The target is a protein from the Heliantheae alliance with a bifunctional inhibitor/plant lipid transfer protein/seed storage helical domain. The binder, a nanobody, meets it at a site made of two helical stretches and nearby loops. Every structure and binding verdict here is a prediction from a modelled interface, not a measurement.

Target: MALLVAVLLARASLVKGVDCNPSFLDPCVPAFKDPKAQATDACCDNLEEKKPCLCVWYMDPETSRYFKMPGADHVSASCGVEFPYRKTCH

Starting nanobody: QVQLQESGGGLVQAGGSLRLSCAASGSTFNINAMGWYRQAPGKEREFVAAIFSSGSTYYADSVKGRFTISRDNAKNTVYLQMNSLKPEDTAVYYCAVLLRGSRRYDYWGQGTQVTVSS

Predicted complex (target, then binder):
Amino acid sequence: MALLVAVLLARASLVKGVDCNPSFLDPCVPAFKDPKAQATDACCDNLEEKKPCLCVWYMDPETSRYFKMPGADHVSASCGVEFPYRKTCH
Amino acid sequence: QVQLQESGGGLVQAGGSLRLSCAASGSTFNINAMGWYRQAPGKEREFVAAIFSSGSTYYADSVKGRFTISRDNAKNTVYLQMNSLKPEDTAVYYCAVLLRGSRRYDYWGQGTQVTVSS
Repeated sequence: MALLVAVLLARASLVKGVDCNPSFLDPCVPAFKDPKAQATDACCDNLEEKKPCLCVWYMDPETSRYFKMPGADHVSASCGVEFPYRKTCH
Repeated sequence: QVQLQESGGGLVQAGGSLRLSCAASGSTFNINAMGWYRQAPGKEREFVAAIFSSGSTYYADSVKGRFTISRDNAKNTVYLQMNSLKPEDTAVYYCAVLLRGSRRYDYWGQGTQVTVSS
């Protein structure tokens, strides 16, 4: 029940016409986990396209853990995508 | 084209401090972020810190609380204040620039050696 509702809410939670499906973070997972890994072009392209989703992902327990992983700051810096969730997310 | 000049490296005792500078020149109006990477002998280059033009800062876990990155936008210069230095911080430190729209740091300095003796 709760899992089904969370999936429906994520699908219904389009932000400025952008799909915030958590699977768009999948290409970034190796670089989130390993601070020495280089984020791939697929990872960086998804983050750039999905900038409006960053707060949704920061606030959702399913995806928020990625932003606390050892490589998260390197992903932000190397992709050129600021993670503003600490200052602007409610 | 962007040219980068690092300075401030040297030899320091463990527990000491150094401040690195990196001045960017050339076509600098499209700089999105400036940062520091380091490479020790026999190891891969690793991320140290970055600062976006907005002022947002990002750090590798291994340097958080000890290193501080800052930027003088008027001079297109980034600084890395390195405190509580450890022998493990010994490396060549490279300044790098990320332009808006780029997927990688395409402009790199020549590097400056930092050596921390025990």

Numbering runs sequentially along each chain, not by an antibody scheme. Each round makes substitutions in the parent sequence, the best nanobody so far.

## Round 1

Q: In CDR2, Phe52 packs against target Ala77, Gly80, Val81 and Glu82. Tyr58 rests on target Asp73 and Ser76 and hydrogen-bonds to the Phe83 backbone. Would Phe52 to Gln with Tyr58 to Phe be expected to raise or lower binding?

A: Lower it sharply, most likely. No reliable pose emerges. Losing the ring at 52 or the hydroxyl at 58 could be responsible.

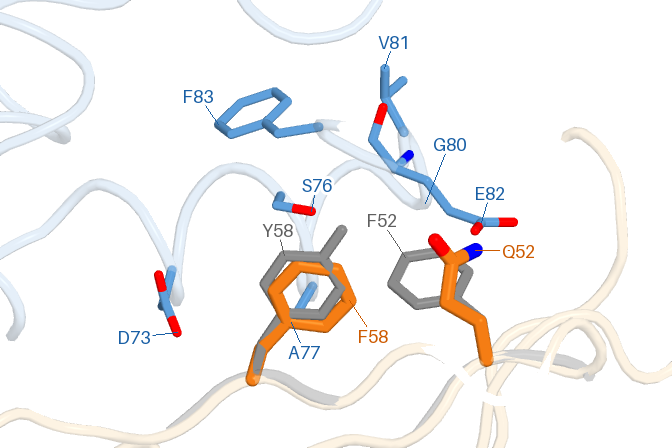
Phe52 to Gln and Tyr58 to Phe, overlaid on the parent's pose near target Gly80 to Phe83, with old side chains gray, new ones orange and target residues blue. Only one of the repeated predictions is pictured each time, with dashes for its possible hydrogen bonds; the description keeps to bonds found in a majority of the models.

## Round 2

Q: Tyr58 retains those contacts, while CDR3's Leu98 grazes target Ala77 to Gly80. Is Tyr58 to Arg with Leu98 to Gln worth pursuing?

A: Yes, it is predicted to bind better and becomes the parent sequence. Arg58 keeps tyrosine's contacts, adding packing on target Ala77 and a hydrogen bond to Ser76. Gln98 hydrogen-bonds to the target's Ser78 backbone. Either new bond may help.

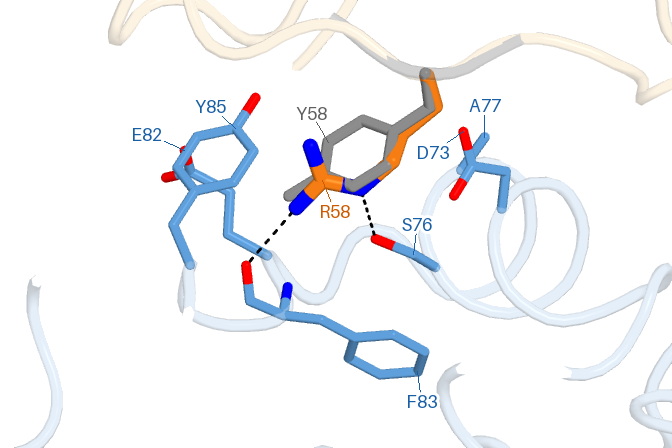
Tyr58 to Arg beside target Asp73, Ser76, Ala77 and Phe83.

## Round 3

Q: CDR1's Ala33 has no steady target contact. Does Ala33 to Val make a weaker binder?

A: Not weaker; stronger, in the model, and it is carried forward. Val33 brushes target Ala77 and Gly80, perhaps filling a small gap, although the binder's Tyr105 loses its hydrogen bond to the target's Ala77 backbone.

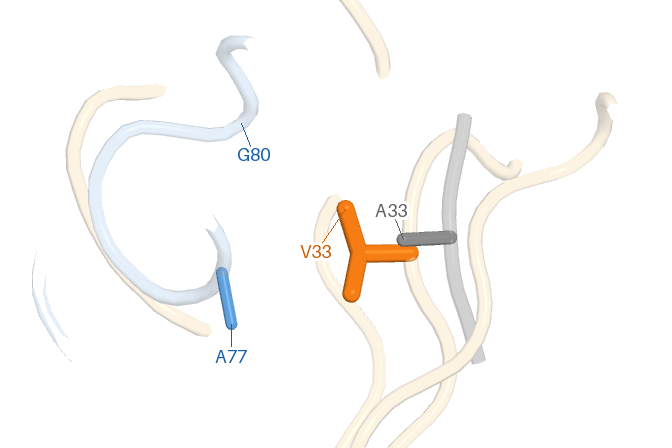
Ala33 to Val beside target Ala77 and Gly80.

## Round 4

Q: CDR3's Tyr105 packs against target Ser78. Does Tyr105 to Gln favour or disfavour binding?

A: Neither, by prediction, so the parent stays. Gln105 only skims target Ala77 and Ser78, and the binder's Tyr37 loses its hydrogen bond to target His74. Both the ring and that bond seem dispensable.

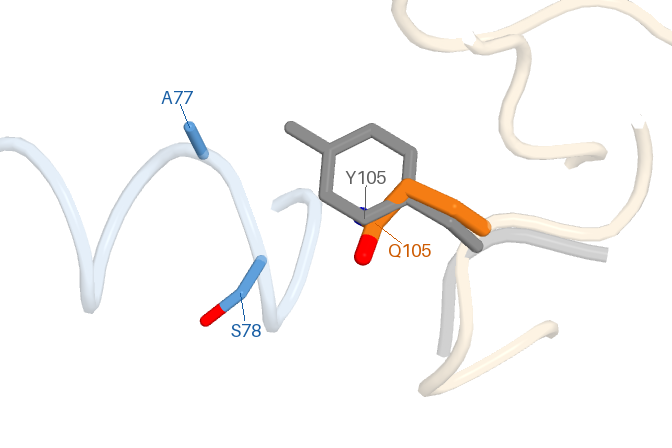
Tyr105 to Gln beside target Ala77 and Ser78.

## Round 5

Q: Phe52 covers target Gly80 to Glu82, and CDR2's Ser56 grazes target Glu82 and Tyr85. How does Phe52 to Ala with Ser56 to Arg rate?

A: Very harmful, the model suggests, with no dependable pose. Alanine probably leaves the target loop uncovered, though Arg56 may also interfere.

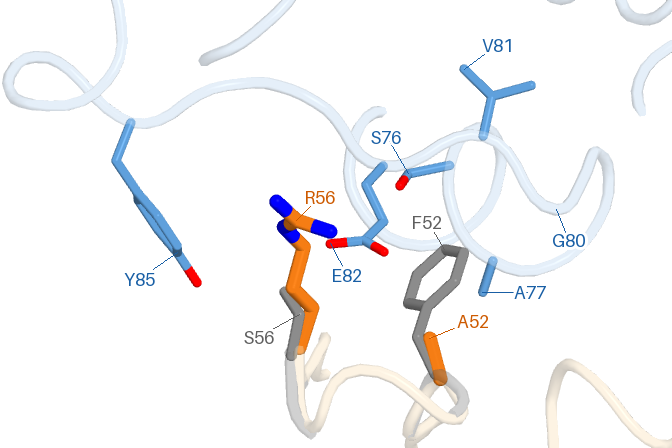
Phe52 to Ala and Ser56 to Arg, overlaid on the parent's pose near target Gly80 to Glu82 and Tyr85.

## Round 6

Q: In CDR2, Ala50 lightly touches target Ala77, and Ser54 hydrogen-bonds to target Glu82. Is binding worse or better with Ala50 to Pro and Ser54 to Phe?

A: Far worse, as computed, and the pose is uncertain. Proline could distort the binder's strand, and phenylalanine cannot make serine's hydrogen bond.

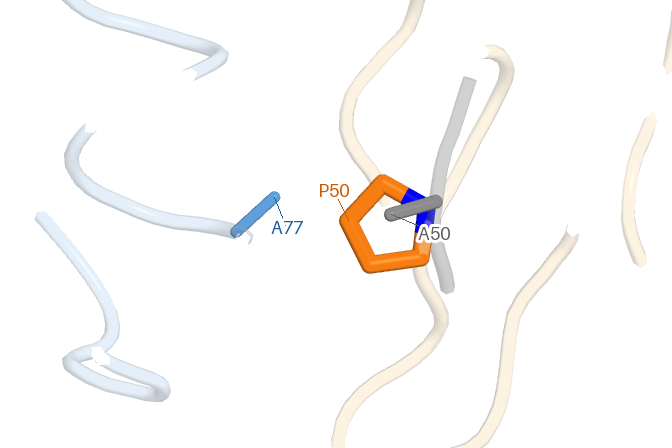
Ala50 to Pro beside target Ala77.

## Round 7

Q: Phe52 lies on target Gly80 to Glu82, and Arg58 hydrogen-bonds to target Ser76 and the Phe83 backbone. Would Phe52 to Gln with Arg58 to Phe raise or lower predicted binding?

A: Lower it greatly. Again no convincing pose forms. Aromatic packing at 52 and side-chain hydrogen bonding at 58 go together, so their effects cannot be separated.

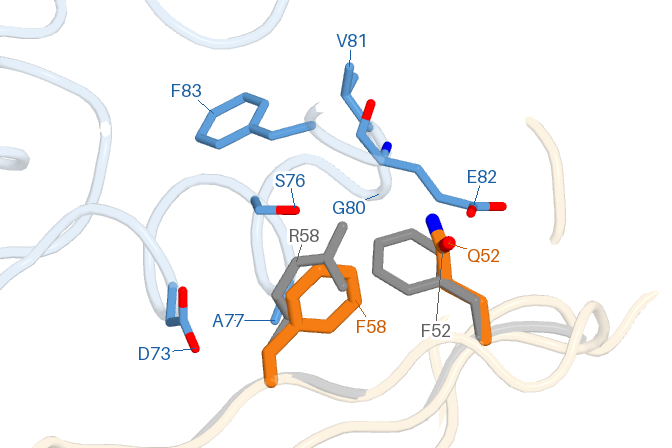
Phe52 to Gln and Arg58 to Phe, overlaid on the parent's pose near target Ser76 and Gly80 to Phe83.

## Round 8

Q: Val33 brushes target Ala77 and Gly80, and Ser54 bonds to target Glu82. Is Val33 to Ile with Ser54 to Phe worth pursuing?

A: No, it is predicted to bind far worse. Ile33 packs against both target residues, but Phe54 finds no steady partner, and the binder's Asn32 loses its hydrogen bond to the target's Gly80 backbone. Crowding at 33 or the missing hydroxyl at 54 might explain this.

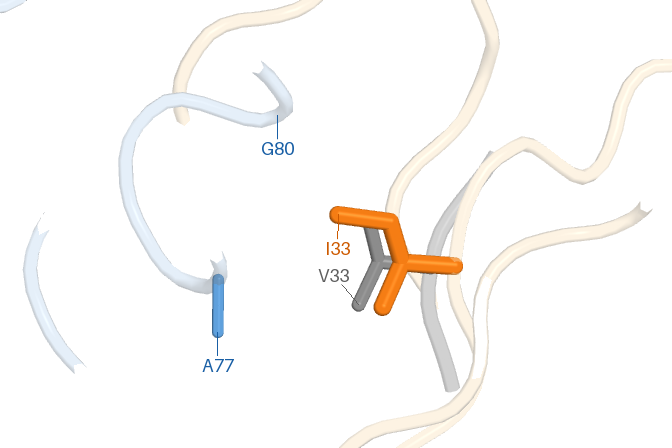
Val33 to Ile beside target Ala77 and Gly80.

## Round 9

Q: Arg58 packs on target Asp73, Ser76 and Ala77, hydrogen-bonding to Ser76 and the Phe83 backbone. Does Arg58 to Tyr make a weaker binder?

A: Yes, a weaker one in the model. Tyr58 keeps the bond to target Phe83 but lacks the Ser76 bond and Ala77 packing. Made alone, this reversal supports a contribution from arginine in round 2, perhaps aided by its positive charge near target Asp73.

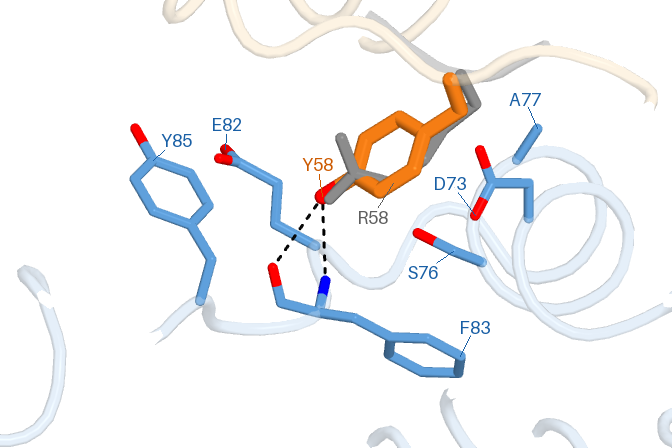
Arg58 to Tyr beside target Asp73, Ser76, Ala77 and Phe83.

## Round 10

Q: Ser56 grazes target Glu82 and Tyr85, while Arg58 reaches from target Asp73 to Phe83. Does Ser56 to Leu with Arg58 to Ala favour or disfavour binding?

A: Neither, as modelled, and the parent stays. Ala58 keeps only the packing on target Asp73, while Leu56 packs against target Glu82 and Tyr85. The gain may offset the loss.

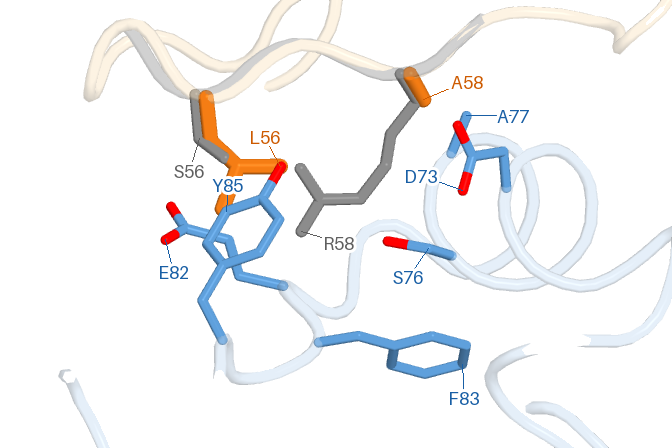
Ser56 to Leu and Arg58 to Ala beside target Asp73, Ser76, Glu82 and Tyr85.

## Round 11

Q: Ser54 bonds to target Glu82, and CDR3's Ser102 just reaches target Cys79. How does Ser54 to Leu with Ser102 to Asp rate?

A: Very harmful, by prediction. Neither new residue holds a target contact, and the binder's Ser56 bonds to target Glu82 instead. The lost hydroxyl may matter, as may added negative charge near an acidic surface.

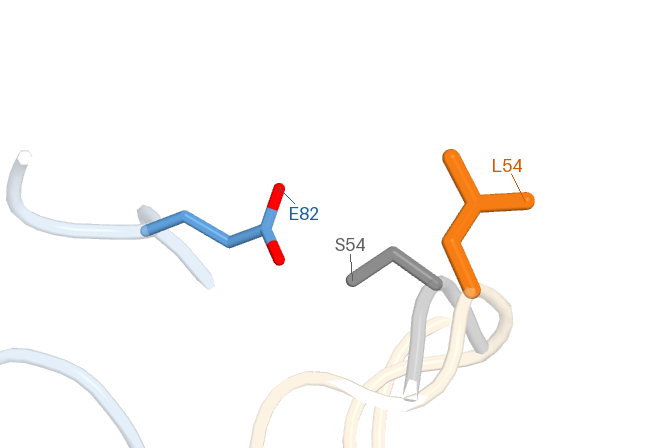
Ser54 to Leu beside target Glu82.

## Round 12

Q: Tyr105 packs on target Ser78, and neighbouring Asp106 has no steady target contact. Is binding worse or better with Tyr105 to Gln and Asp106 to Thr?

A: Better, as computed, and this becomes the parent sequence. Neither new residue steadily touches the target, but the binder's Arg104 gains a salt bridge to target Asp45 and packing on Cys44 and Cys79, while its neighbour Arg103 loses packing. Gln105 alone was neutral, which points to Thr106 or the combination. Removing a negative charge may free Arg104 to engage the target.

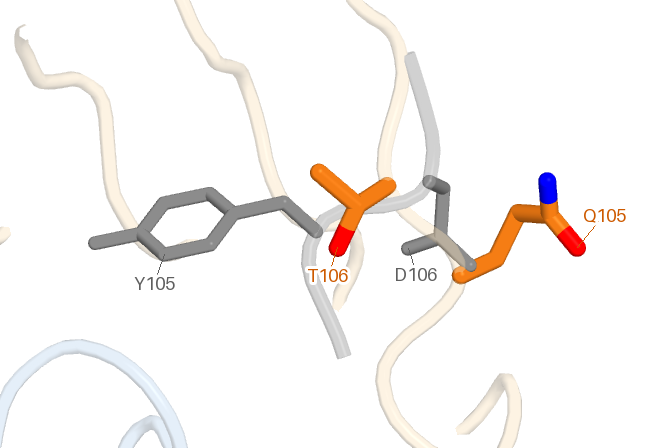
Tyr105 to Gln and Asp106 to Thr, with the old binder overlaid on the new pose and no target residue close enough to draw.

## Round 13

Q: Phe52 covers target Gly80 to Glu82, and Tyr59's backbone hydrogen-bonds to target Asp73. Would Phe52 to Met with Tyr59 to Asn raise or lower predicted binding?

A: Lower it steeply, leaving no trustworthy pose. Flexible methionine may be a poor stand-in for a flat ring, though Asn59 could also unsettle CDR2.

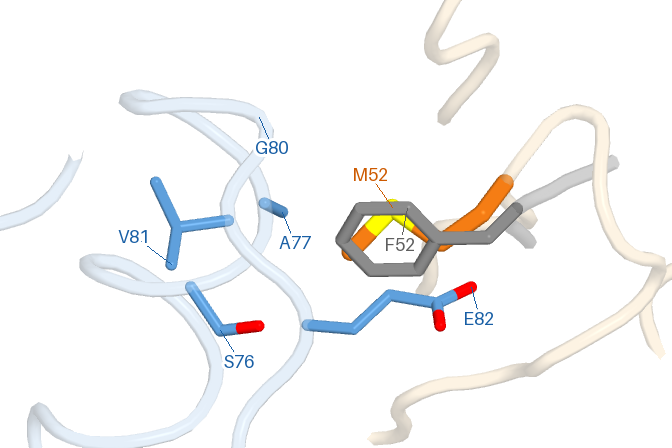
Phe52 to Met beside target Ala77 and Gly80 to Glu82.

## Round 14

Q: CDR1's Asn32 hydrogen-bonds to the target's Gly80 backbone, and CDR3's Arg103 skims target Asp41 and Asp45. Is Asn32 to Tyr with Arg103 to Ser worth pursuing?

A: No, it is expected to bind worse. Tyr32 packs on target Gly80 and bonds to Glu82, while Ser103 loses contact. The cost may lie in the missing backbone bond or the reduced positive charge.

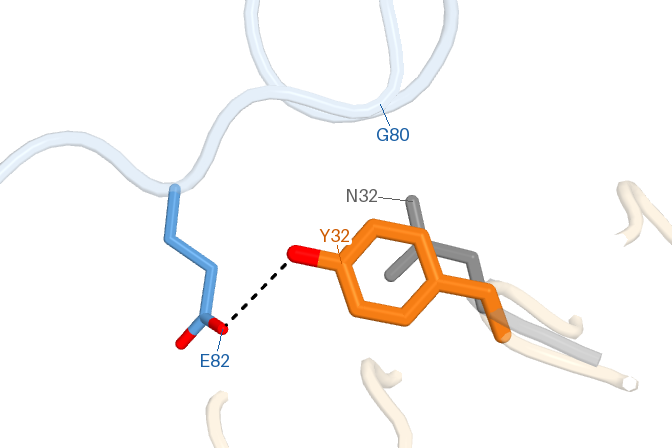
Asn32 to Tyr beside target Gly80 and Glu82.

## Round 15

Q: Arg104 forms salt bridges with target Asp41 and Asp45 and packs on Cys44 and Cys79. Does Arg104 to Asn make a weaker binder?

A: Yes, far weaker in the model. Asn104 merely grazes target Asp41. Short and neutral, it probably cannot replace arginine's reach and charge.

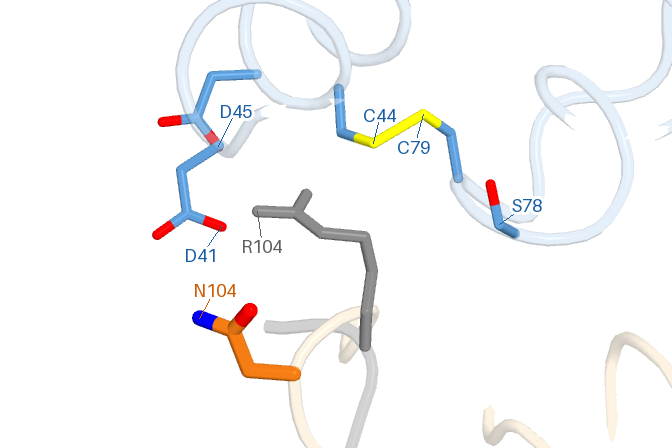
Arg104 to Asn beside target Asp41, Cys44, Asp45 and Cys79.

## Round 16

Q: Val33 brushes target Ala77 and Gly80, and Phe52 covers target Gly80 to Glu82. Does Val33 to Phe with Phe52 to Gln favour or disfavour binding?

A: It strongly disfavours predicted binding, and no credible pose results. A ring at 33 does not appear to replace the one at 52, and may itself be too bulky.

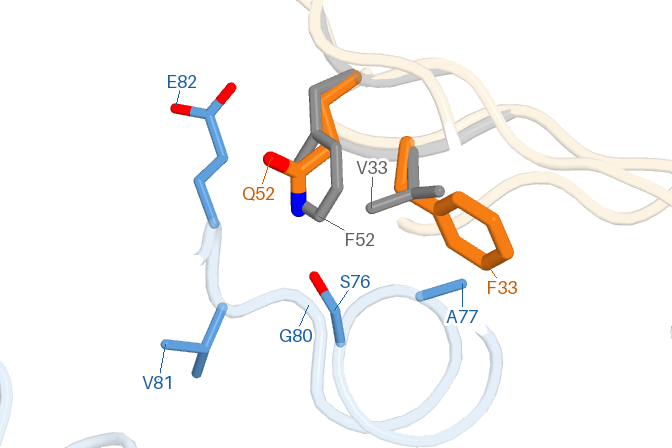
Val33 to Phe and Phe52 to Gln, overlaid on the parent's pose near target Ala77 and Gly80 to Glu82.

## Round 17

Q: Ala50 lightly touches target Ala77, and Ser54 bonds to target Glu82. How does Ala50 to Tyr with Ser54 to Asn rate?

A: Very harmful, by prediction, with no settled pose. Tyrosine may crowd the target helix, and asparagine may not reproduce serine's geometry.

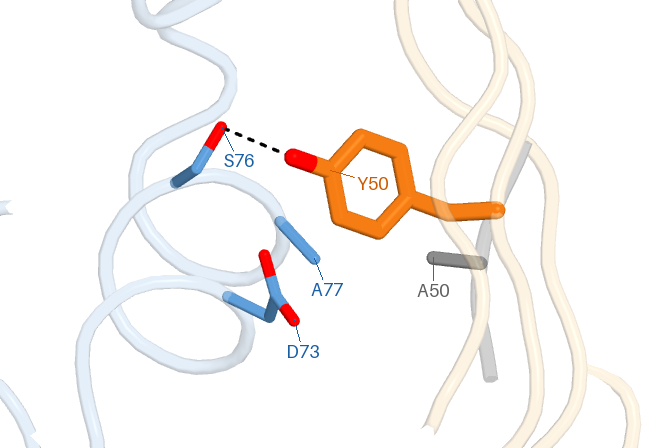
Ala50 to Tyr beside target Asp73, Ser76 and Ala77.

## What the target wants

The best design comes from round 12, carrying Ala33 to Val, Tyr58 to Arg, Leu98 to Gln, Tyr105 to Gln and Asp106 to Thr. Its pose is modelled with confidence, and it is predicted to bind far better than the starting nanobody.

Final nanobody: QVQLQESGGGLVQAGGSLRLSCAASGSTFNINVMGWYRQAPGKEREFVAAIFSSGSTRYADSVKGRFTISRDNAKNTVYLQMNSLKPEDTAVYYCAVQLRGSRRQTYWGQGTQVTVSS

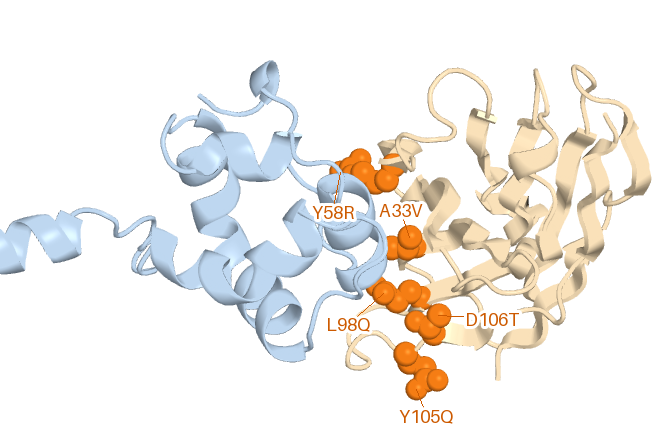
The final complex, with the target pale blue, the binder pale orange and side chains that differ from the start as orange spheres.

The predictions favor arginine at binder position 104, facing target Asp41 and Asp45, and arginine over tyrosine at 58, beside target Asp73 and Ser76. Valine suits 33, near target Ala77 and Gly80, and neutral threonine suits 106, at least alongside Gln105.

They also favor keeping aromatic Phe52 over target Gly80 to Glu82, a small hydroxyl at 54 for target Glu82, and small Ala50. Every variant changing these fares far worse, though always with a second substitution. Polar Asn32 and Gln98 bond to the target backbone. Framework Tyr37 and Phe47 pack on target His74, while Lys64 and the Tyr59 backbone engage target Asp73.

The models argue against removing the ring at 52 or the arginine at 104, and more tentatively against bulk at 33, 50 or 54 and extra negative charge in CDR3.